Antibody Fv substitutions against UniProt O27280

The target is the protein with UniProt accession O27280.

Target sequence: MDSMNVPEVLEIKRIVEESESVKTFIFSWDFRREVRPGQFVMVWDFRDEKPMSVSLIDPVRSEIGISIRRVGEFTDRVHGLSEGDLLGIRGPYGRGFELMGRDILLVGGGIGMAPLAALADEATARGMRVDALVAARTADELLFLDRLEAAGVNISTCTDDGSCGFKGFAHERLLTLEENHDMAAVCGPEPMMFQVMRILDERDVPAQLSLERYMKCAVGICGQCCLDDTGFRVCAEGPVFWSQELSRVREFGRYRRDPAGRRVPW

Starting Fv, numbered sequentially along each of its heavy and light chains: VH: QVQLVQSGAEVKKPGSSVKVSCKASGYTFRSYGISWVRQAPGQGLEWMGRIIPRFGRANYAQKFQGRVTITADKSTSTAYMELSSLRSEDTAVYYCARDDQYEGHFDPWGQGTAVTVSS VL: DIQMTQSPSSLSASVGDRVTITCRASQSISSYLSWYQQKPGKAPKLLIYAASSLQSGVPSRFSGSGSGTDFTLTITSLQPEDFATYYCQQSDDTPRTFGQGTKVEIK

Structure prediction before any mutation:
Amino acid sequence: MDSMNVPEVLEIKRIVEESESVKTFIFSWDFRREVRPGQFVMVWDFRDEKPMSVSLIDPVRSEIGISIRRVGEFTDRVHGLSEGDLLGIRGPYGRGFELMGRDILLVGGGIGMAPLAALADEATARGMRVDALVAARTADELLFLDRLEAAGVNISTCTDDGSCGFKGFAHERLLTLEENHDMAAVCGPEPMMFQVMRILDERDVPAQLSLERYMKCAVGICGQCCLDDTGFRVCAEGPVFWSQELSRVREFGRYRRDPAGRRVPW
Amino acid sequence: QVQLVQSGAEVKKPGSSVKVSCKASGYTFRSYGISWVRQAPGQGLEWMGRIIPRFGRANYAQKFQGRVTITADKSTSTAYMELSSLRSEDTAVYYCARDDQYEGHFDPWGQGTAVTVSS
Amino acid sequence: DIQMTQSPSSLSASVGDRVTITCRASQSISSYLSWYQQKPGKAPKLLIYAASSLQSGVPSRFSGSGSGTDFTLTITSLQPEDFATYYCQQSDDTPRTFGQGTKVEIK
């Protein structure tokens, strides 16, 4: 039990190329360690360790998938790996999404669709109706469309450049969509999430949002993932928060902190 | 609407090579694998290898390692399979098929290319 | 390599019959199992993927079941167009491998 916070070395079973910059790495997983959509894992490449969202949860096949966007040196090294190569994984950590009602809206921007894809699978398996608004800068960056369609999800798309679907931002597209949802789940760039949260709050739609912050320990000890104003630890009390919890956080959507704790604008 | 169209039948002499093309349409070519499967007359199906066009990397069944080369041209949405050092036992129908990255099933298949190797 | 063994190699049946074909893997392949139908001179056609998921456009008289090492394809009311050869295929590991085939014949 307590030794479960040590990375387990796992073989990459399968690599799925989602886009030019995003790959999903699939591993065998012992589901005595339960995994919920919205939880994260720490991925160790034997040099560095970074938090990554779980995008596939398949207890029947005993598999998980972790979707990773190439954004820097660590993710460049991981993207260079092949099936059969090894990675260390510890977790899962954090609070996942909670499903309620019969109709759910997913709003995902870029790699933020990863935990929402896992949630969509769970929601459809429960017999819920799932609508997804999938956002990206360009058509080539829209993630998981084929997978979501195969799961029976009703998809709307938007792209900043108009190359696919609605031309504009996710919150602008949201204003043109039906308002009849029991809940929403939101994950993506924090400025997008802030604007989407405001619309959903005005519509009285209960919303859960998944935040990203710098993480070191992932178990709530070091304090590196804390939110201003409330002291919530993203790795312990989040990464998924209800919109009501975030409404008291002035940092949300306005600035972030670097690993040294300095304020950095969005 | 999703289609794989293969090049025409070929008659080859032992020791030569054959290169079969497979042109894809109706889907995002680089997002799926292309597998090559052959079927000798009256026999079952035998997987030869696959390529994922975005990576440009192929992997092969051990039986064909060293004799088969699988490539893809993203600009033309076309995959190729080249089999060298042909023998009479290589007489078969050669299929390409779209290879789902998550599930690994094949759908659709090309129409097949008959390759006859005779002395 | 994962060996896939189908049974029977051939069978004779009448229109309307219930037909069952089995496929055994040499090691667990979870549910990474697909079934194909092939008619003479034609390419194979996907029927079932993920052991039990029916491909779009395939009649509901076809069904698949099983997980691990033992899998079954069932045709609940055989039709004239169902006389063909059937193959299972595993996709759990590389190389992908097929069963040897089962020919379903009239009578």
């Amino acid at each position: 039990m307590d030794s479960m916070n040590v990375p387990e070395v796992l073989e990459i079973k399968r690599i799925v190329e989602e886009s030019e910059s995003v790959k999903t790495f699939i591993f065998s997983w012992d589901f005595r360690r339960e995994v919920r959509p919205g939880q994260f894992v720490m991925v160790w490449d034997f040099r560095d360790e970074k938090p990554m969202s779980v995008s596939l949860i398949d207890p029947v096949r005993s598999e998980i998938g972790i979707s990773i966007r190439r954004v820097g040196e660590f993710t460049d090294r991981v993207h260079g790996l092949s099936e059969g190569d090894l990675l260390g994984i510890r977790g899962p950590y954090g609070r996942g999404f909670e499903l309620m009602g019969r109709d759910i809206l997913l709003v995902g921007g870029g790699i933020g669709m990863a935990p929402l894809a896992a949630l969509a699978d769970e929601a459809t398996a429960r017999g819920m109706r799932v609508d997804a608004l999938v956002a990206a800068r360009t058509a080539d960056e829209l993630l998981f469309l084929d997978r979501l369609e195969a799961a029976g999800v009703n998809i709307s798309t938007c792209t900043d450049d108009g190359s696919c679907g609605f031309k504009g931002f996710a919150h602008e597209r949201l204003l043109t969509l039906e308002e009849n949802h029991d809940m929403a789940a939101v994950c993506g760039p924090e400025p997008m999430m802030f604007q989407v949260m405001r619309i959903l709050d005005e519509r009285d739609v209960p919303a859960q949002l998944s935040l990203e912050r710098y993480m070191k320990c992932a178990v709530g000890i070091c304090g590196q993932c804390c939110l201003d104003d409330t002291g919530f630890r993203v790795c312990a009390e989040g990464p998924v928060f209800w919109s009501q919890e975030l409404s008291r956080v002035r940092e949300f959507g306005r600035y972030r902190r670097d690993p040294a704790g300095r304020r950095v604008p969005w | 609407q999703v289609q794989l169209v293969q090049s025409g039948a070929e008659v080859k002499k032992p020791g030569s090579s054959v290169k079969v093309s497979c042109k894809a349409s109706g889907y995002t070519f680089r997002s799926y694998g292309i597998s090559w499967v052959r079927q000798a007359p009256g026999q079952g199906l035998e997987w030869m290898g696959r390529i994922i066009p975005r990576f440009g990397r192929a992997n092969y069944a051990q039986k064909f390692q060293g004799r088969v080369t699988i490539t893809a041209d993203k600009s033309t949405s076309t995959a190729y399979m080249e089999l060298s050092s042909l023998r009479s036992e290589d007489t078969a129908v050669y299929y390409c098929a779209r290879d789902d990255q998550y599930e690994g099933h094949f759908d659709p298949w090309g129409q097949g290319t008959a390759v006859t190797v005779s002395s | 390599d994962i060996q896939m063994t189908q049974s029977p190699s051939s069978l004779s049946a009448s229109v309307g019959d219930r037909v069952t074909i089995t496929c055994r893997a040499s090691q667990s392949i979870s549910s990474y199992l697909s079934w194909y139908q092939q008619k003479p001179g034609k390419a194979p056609k996907l029927l079932i993927y993920a052991a039990s998921s029916l491909q779009s456009g395939v009649p509901s008289r076809f069904s698949g079941s099983g997980s691990g090492t033992d899998f079954t394809l069932t045709i609940t009311s055989l039709q004239p167009e169902d006389f063909a050869t059937y193959y299972c295929q595993q996709s759990d590991d590389t190389p992908r491998t097929f069963g040897q085939g089962t020919k379903v014949e009239i009578k």

Every structure and outcome here is a computed prediction, with nothing measured in a lab.

Trial 1 combines heavy p.Tyr32Lys / light p.Tyr32Trp. The heavy tyrosine hydrogen-bonds to target Asp146, while the light one rests against target Arg14, Arg61 and Glu63 and hydrogen-bonds to the last. The modelled interaction gets far weaker, so the starting design remains the running best. No reliable binding pose emerges. At least one tyrosine probably matters, but their effects cannot be separated.

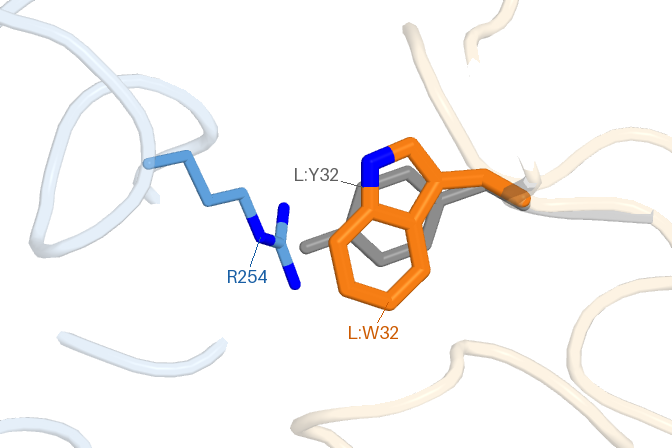
Light p.Tyr32Trp near target Arg254, with the old binder overlaid on the new pose, the old side chain gray, the new one orange and the target blue. Each close-up shows one of several predicted models, with close polar atoms joined by dashes; the text counts only contacts that most of the models share.

Trial 2 makes heavy p.Tyr27Gly / p.Asp100His, replacing two residues with no steady target contact. The pair is predicted to improve binding and is carried forward. Heavy Gly27 makes no steady contact either, and His100 only grazes target Asp146 and Ala150. The pose shifts, however, and heavy Arg54 gains hydrogen bonds to the backbone of target Glu18 and Asp140, so the benefit may be indirect.

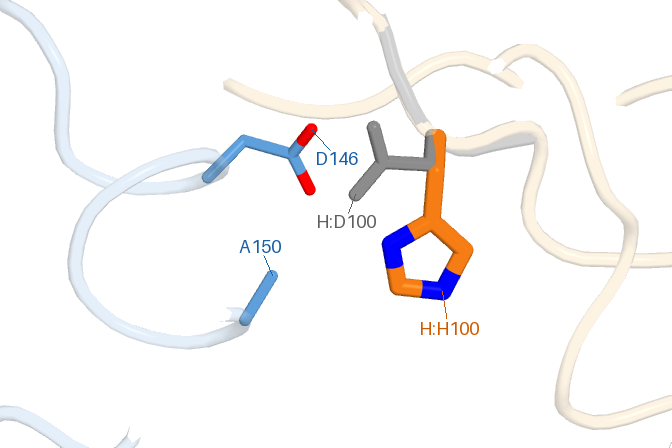
Heavy p.Asp100His near target Asp146 and Ala150, with the old binder overlaid on the new pose.

Trial 3, heavy p.Arg30Tyr, replaces an arginine that touches target Ala139 and forms a salt bridge with Asp140. It is predicted to be neutral and is not kept. The tyrosine lies against target Ala139 and Cys164 and hydrogen-bonds to the Ala139 backbone, perhaps offsetting the lost charge pair.

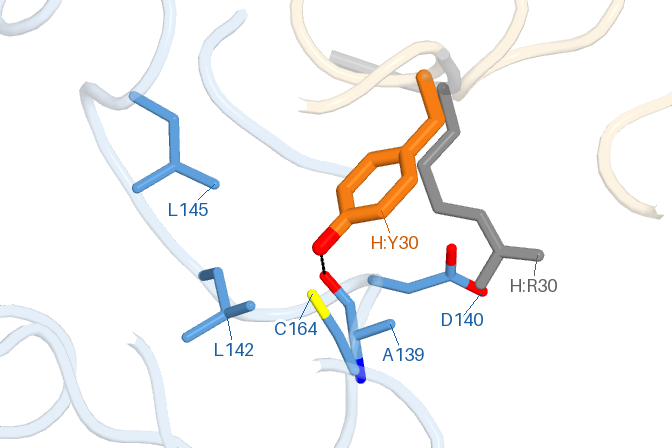
Heavy p.Arg30Tyr beside target Ala139, Asp140 and Cys164.

Trial 4 is heavy p.Ser31His, where the serine just brushes target Leu145 and Asp146. The design ranks about the same, and serine stays. Histidine hydrogen-bonds to the backbone of target Ala139 and touches Asp140 and Leu145, but heavy Thr28 loses its packing against target Leu145, as does light Tyr32 against target Arg14. Gains and losses may cancel.

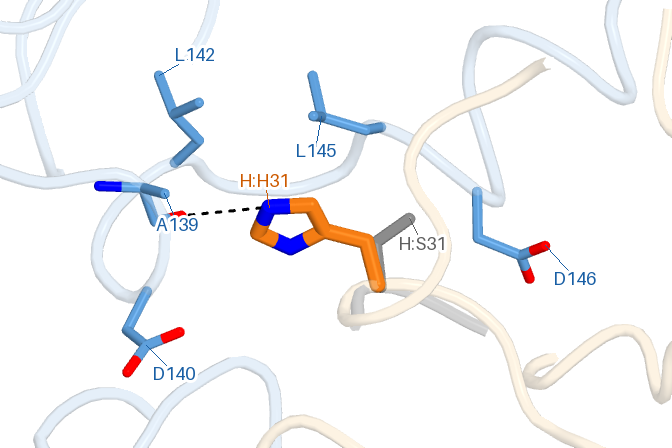
Heavy p.Ser31His beside target Ala139, Asp140, Leu145 and Asp146.

Trial 5, heavy p.His100Ala, removes the ring that grazes target Asp146 and Ala150. The modelled interaction gets stronger, making this the running best. Alanine has no steady contact, but the pose shifts again: heavy Ser31 hydrogen-bonds to target Asp146 and heavy Arg57 meets target Glu17, while heavy Arg30 loses its salt bridge to target Asp140. Less bulk plausibly lets the neighboring loops settle better.

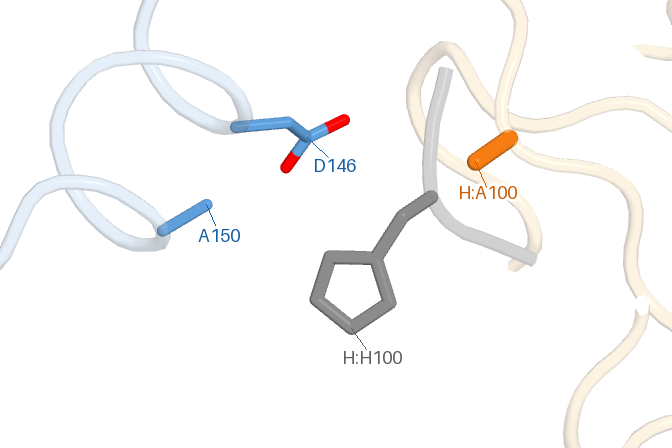
Heavy p.His100Ala near target Asp146 and Ala150.

Trial 6 changes that same non-contacting alanine with heavy p.Ala100Val. It ranks worse and is dropped. Valine makes no steady contact either, so direct contacts do not explain the result. Its branched side chain may suit the loop's shape less well.

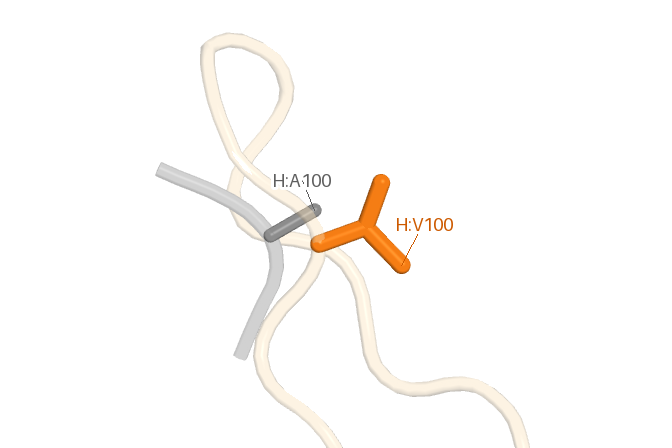
Heavy p.Ala100Val, with no target residue close enough to draw.

Trial 7 makes heavy p.Arg30Gly / p.Ala100Asp. The arginine now forms salt bridges with target Asp146 and Glu149, while the alanine has no steady partner. The combination is predicted to be beneficial, and both substitutions are kept. Heavy Gly30 only skims target Asp146, and heavy Asp100 has no steady contact. The contacts do not account for the gain, and neither substitution can be credited alone.

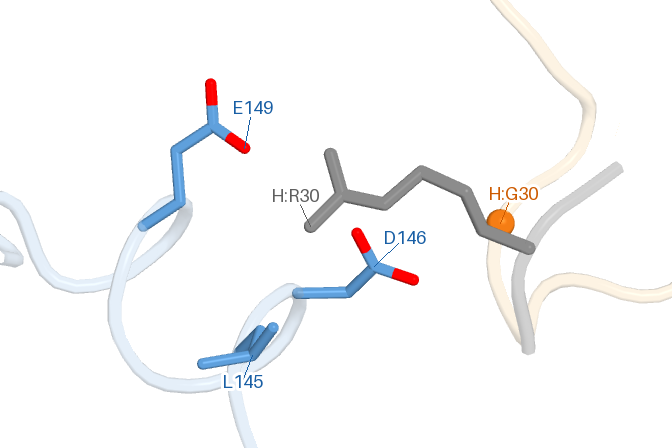
Heavy p.Arg30Gly beside target Leu145, Asp146 and Glu149.

Trial 8, heavy p.Arg57Asn, replaces an arginine that lies against target Glu17 and pairs with its charge. This is predicted to impair binding severely, so arginine stays. Asparagine hydrogen-bonds to Glu17, but the salt bridge is gone, and heavy Ser31 and Tyr32 lose contacts with target Asp146. A long, positive side chain here probably helps position the whole heavy chain.

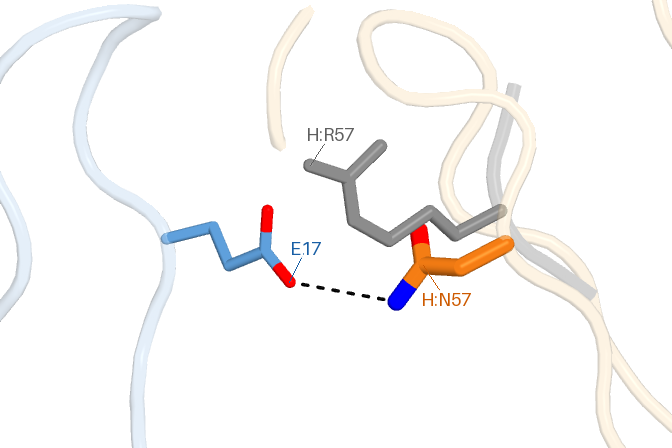
Heavy p.Arg57Asn beside target Glu17.

Trial 9 pairs heavy p.Gly30Arg / p.Asp99Val. The glycine skims target Asp146, and the aspartate has no steady contact. The modelled interaction is essentially unchanged, and neither is adopted. Arginine regains its salt bridges with target Asp146 and Glu149, while valine finds no partner. Those bridges seem to add little, unless valine masks their benefit.

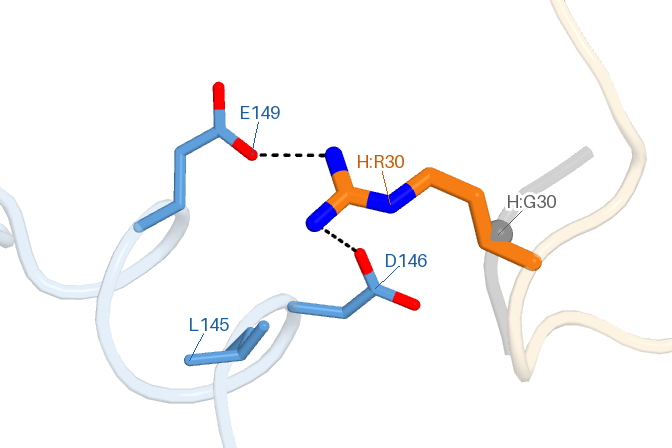
Heavy p.Gly30Arg beside target Leu145, Asp146 and Glu149.

Trial 10 makes heavy p.Gly30Arg / p.Arg54Val, changing the same glycine and an arginine that hydrogen-bonds to the backbone of target Asp140. The design ranks far worse and is discarded. Heavy Val54 has no steady contact, and Arg30 only brushes the target around Ala139 and Asp146. Heavy Ser31 trades its bonds with target Asp146 for the backbone of Glu17 and Glu18. Since heavy Arg30 is tolerated in trial 9, the likelier cause is valine, whose side chain cannot donate hydrogen bonds.

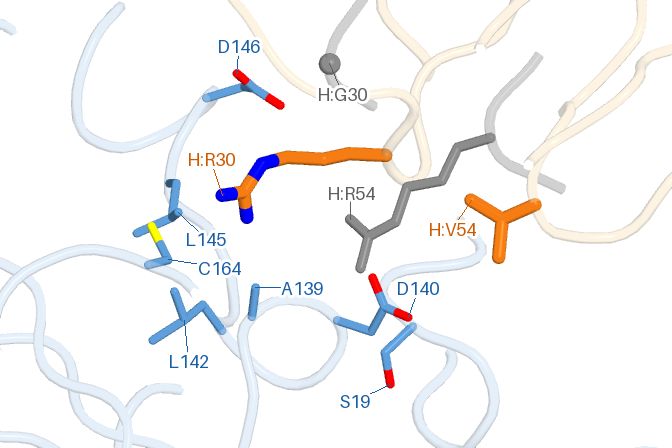
Heavy p.Gly30Arg / p.Arg54Val near target Ser19, Ala139, Asp140 and Asp146.

Trial 11 combines heavy p.Gly30Arg / heavy p.Asn59Arg / light p.Ser31Asn. The glycine skims target Asp146, the asparagine has no steady contact, and the serine hydrogen-bonds to target Arg61 through both backbone and side chain. The set is predicted to be neutral, leaving the running best in place. Heavy Arg30 again pairs with target Asp146 and Glu149, heavy Arg59 forms a salt bridge with target Glu83, and light Asn31 keeps a side-chain bond to target Arg61 but loses the backbone one. That loss, or the cost of stripping water from charges, may offset the new bridges.

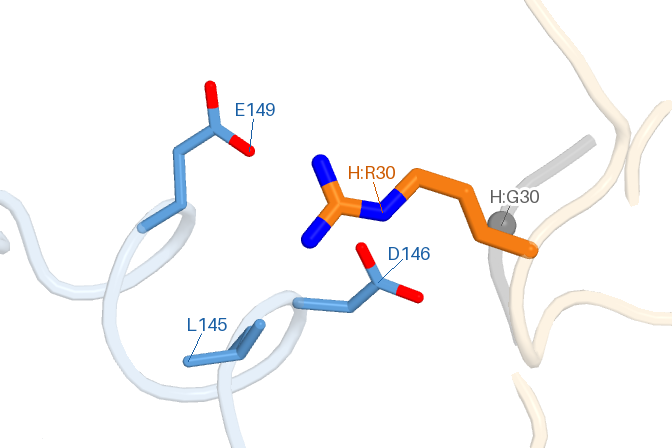
Heavy p.Gly30Arg with target Leu145, Asp146 and Glu149.

Trial 12 makes heavy p.Phe55Thr / p.Asn59Arg. The phenylalanine lies across target Glu17, Ser19 and Glu20, while the asparagine has no steady partner. The modelled interaction gets stronger, and both are carried forward. Threonine hydrogen-bonds to target Glu17, and the new arginine pairs with target Glu83. Heavy Arg54 also gains bonds to the backbone of target Glu18 and Ala139. A small polar residue plausibly suits this acidic patch better than a nonpolar ring, though neither substitution is tested alone.

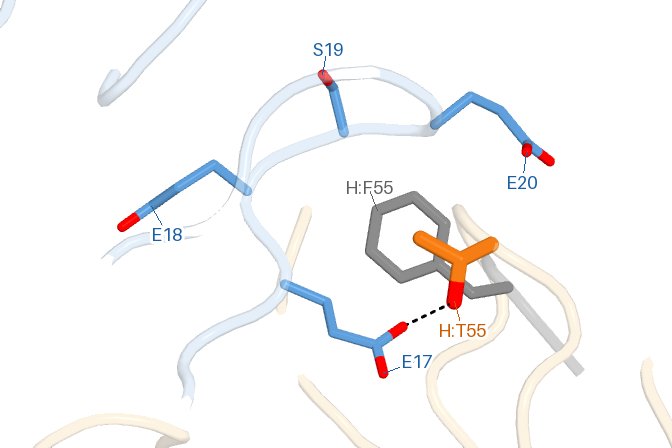
Heavy p.Phe55Thr beside target Glu17, Glu18, Ser19 and Glu20.

Trial 13 combines heavy p.Phe29His / light p.Ser91Glu. The phenylalanine grazes target Asp146, and the serine's backbone hydrogen-bonds to target Arg14. The pair is predicted to be deleterious and is set aside. Histidine touches target Cys164, while glutamate keeps the backbone bond and adds a salt bridge to target Arg61. However, light Ser31, light Tyr32 and heavy Ser31 each lose a hydrogen bond, to target Arg61, Arg14 and Asp146 respectively. The new contacts may come at the expense of better ones.

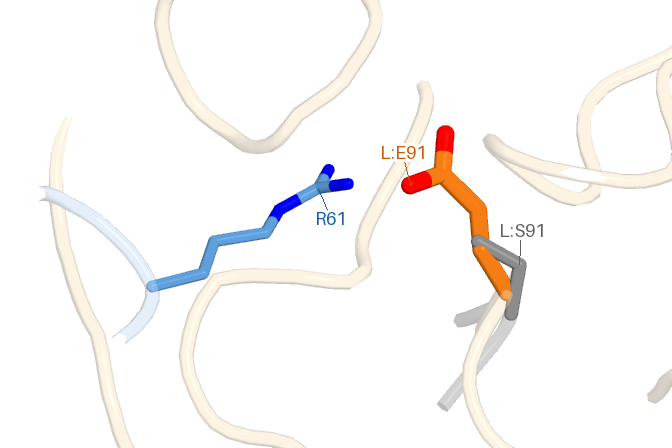
Light p.Ser91Glu beside target Arg61.

Trial 14, heavy p.Thr55Ser, removes a methyl group from the residue hydrogen-bonded to target Glu17. It ranks worse, so threonine stays. Serine preserves that bond, but heavy Ser31 and Tyr32 lose contacts with target Asp146, even as salt bridges appear elsewhere. The methyl may help hold the loop, and with it the pose.

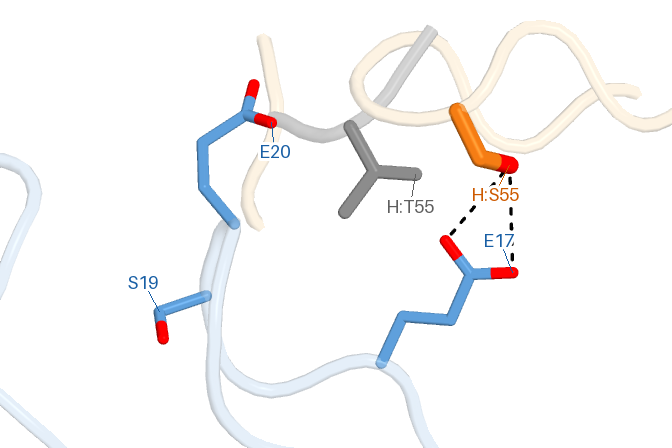
Heavy p.Thr55Ser beside target Glu17, Ser19 and Glu20.

The overall best is the design from trial 12, which ranks far better than the start and has a confidently predicted interface. It carries heavy p.Tyr27Gly / p.Arg30Gly / p.Phe55Thr / p.Asn59Arg, with heavy position 100 back at aspartate and the light chain unchanged.

Final Fv: VH: QVQLVQSGAEVKKPGSSVKVSCKASGGTFGSYGISWVRQAPGQGLEWMGRIIPRTGRARYAQKFQGRVTITADKSTSTAYMELSSLRSEDTAVYYCARDDQYEGHFDPWGQGTAVTVSS VL: DIQMTQSPSSLSASVGDRVTITCRASQSISSYLSWYQQKPGKAPKLLIYAASSLQSGVPSRFSGSGSGTDFTLTITSLQPEDFATYYCQQSDDTPRTFGQGTKVEIK

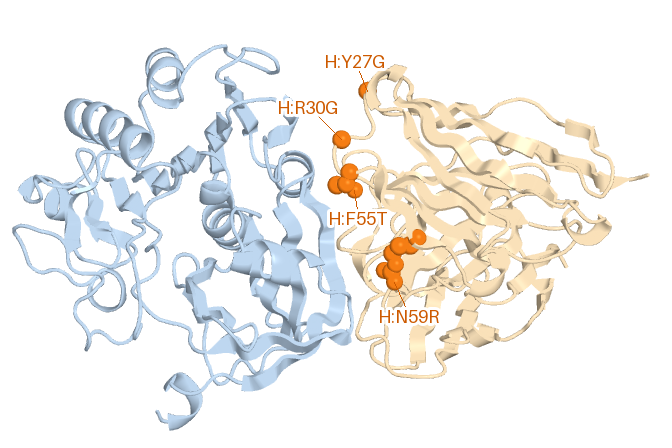
The final complex, with the target pale blue, the binder pale orange and the side chains that differ from the start as orange spheres.

The predictions favor long, positive side chains facing this target's acidic surface. The clearest case is heavy Arg57 on target Glu17. Combined substitutions also support heavy Arg54, which bonds to the backbone of target Glu18, Ala139, Asp140 and Leu142, and more tentatively heavy Arg59 on target Glu83. At heavy position 55, threonine is preferred to serine. Heavy Ser31 and Tyr32 supply hydrogen bonds and packing at target Asp146, contacts that erode in several lower-ranked designs.

The rest of the modelled interface rests on heavy Gln101 and Tyr102 along target Val16 to Glu18, heavy Glu103 on target Arg61, and light Asp92 on target Lys13, all untested, plus the hydrogen bonds of light Ser31, Tyr32 and Ser91 around target Arg14, Arg61 and Glu63. The predictions disfavor histidine or valine relative to alanine at heavy position 100, and the joint exchange of heavy and light Tyr32 for lysine and tryptophan. They give no clear reward for salt bridges from heavy position 30, and favor preserving the existing hydrogen bonds over adding charge pairs that displace them.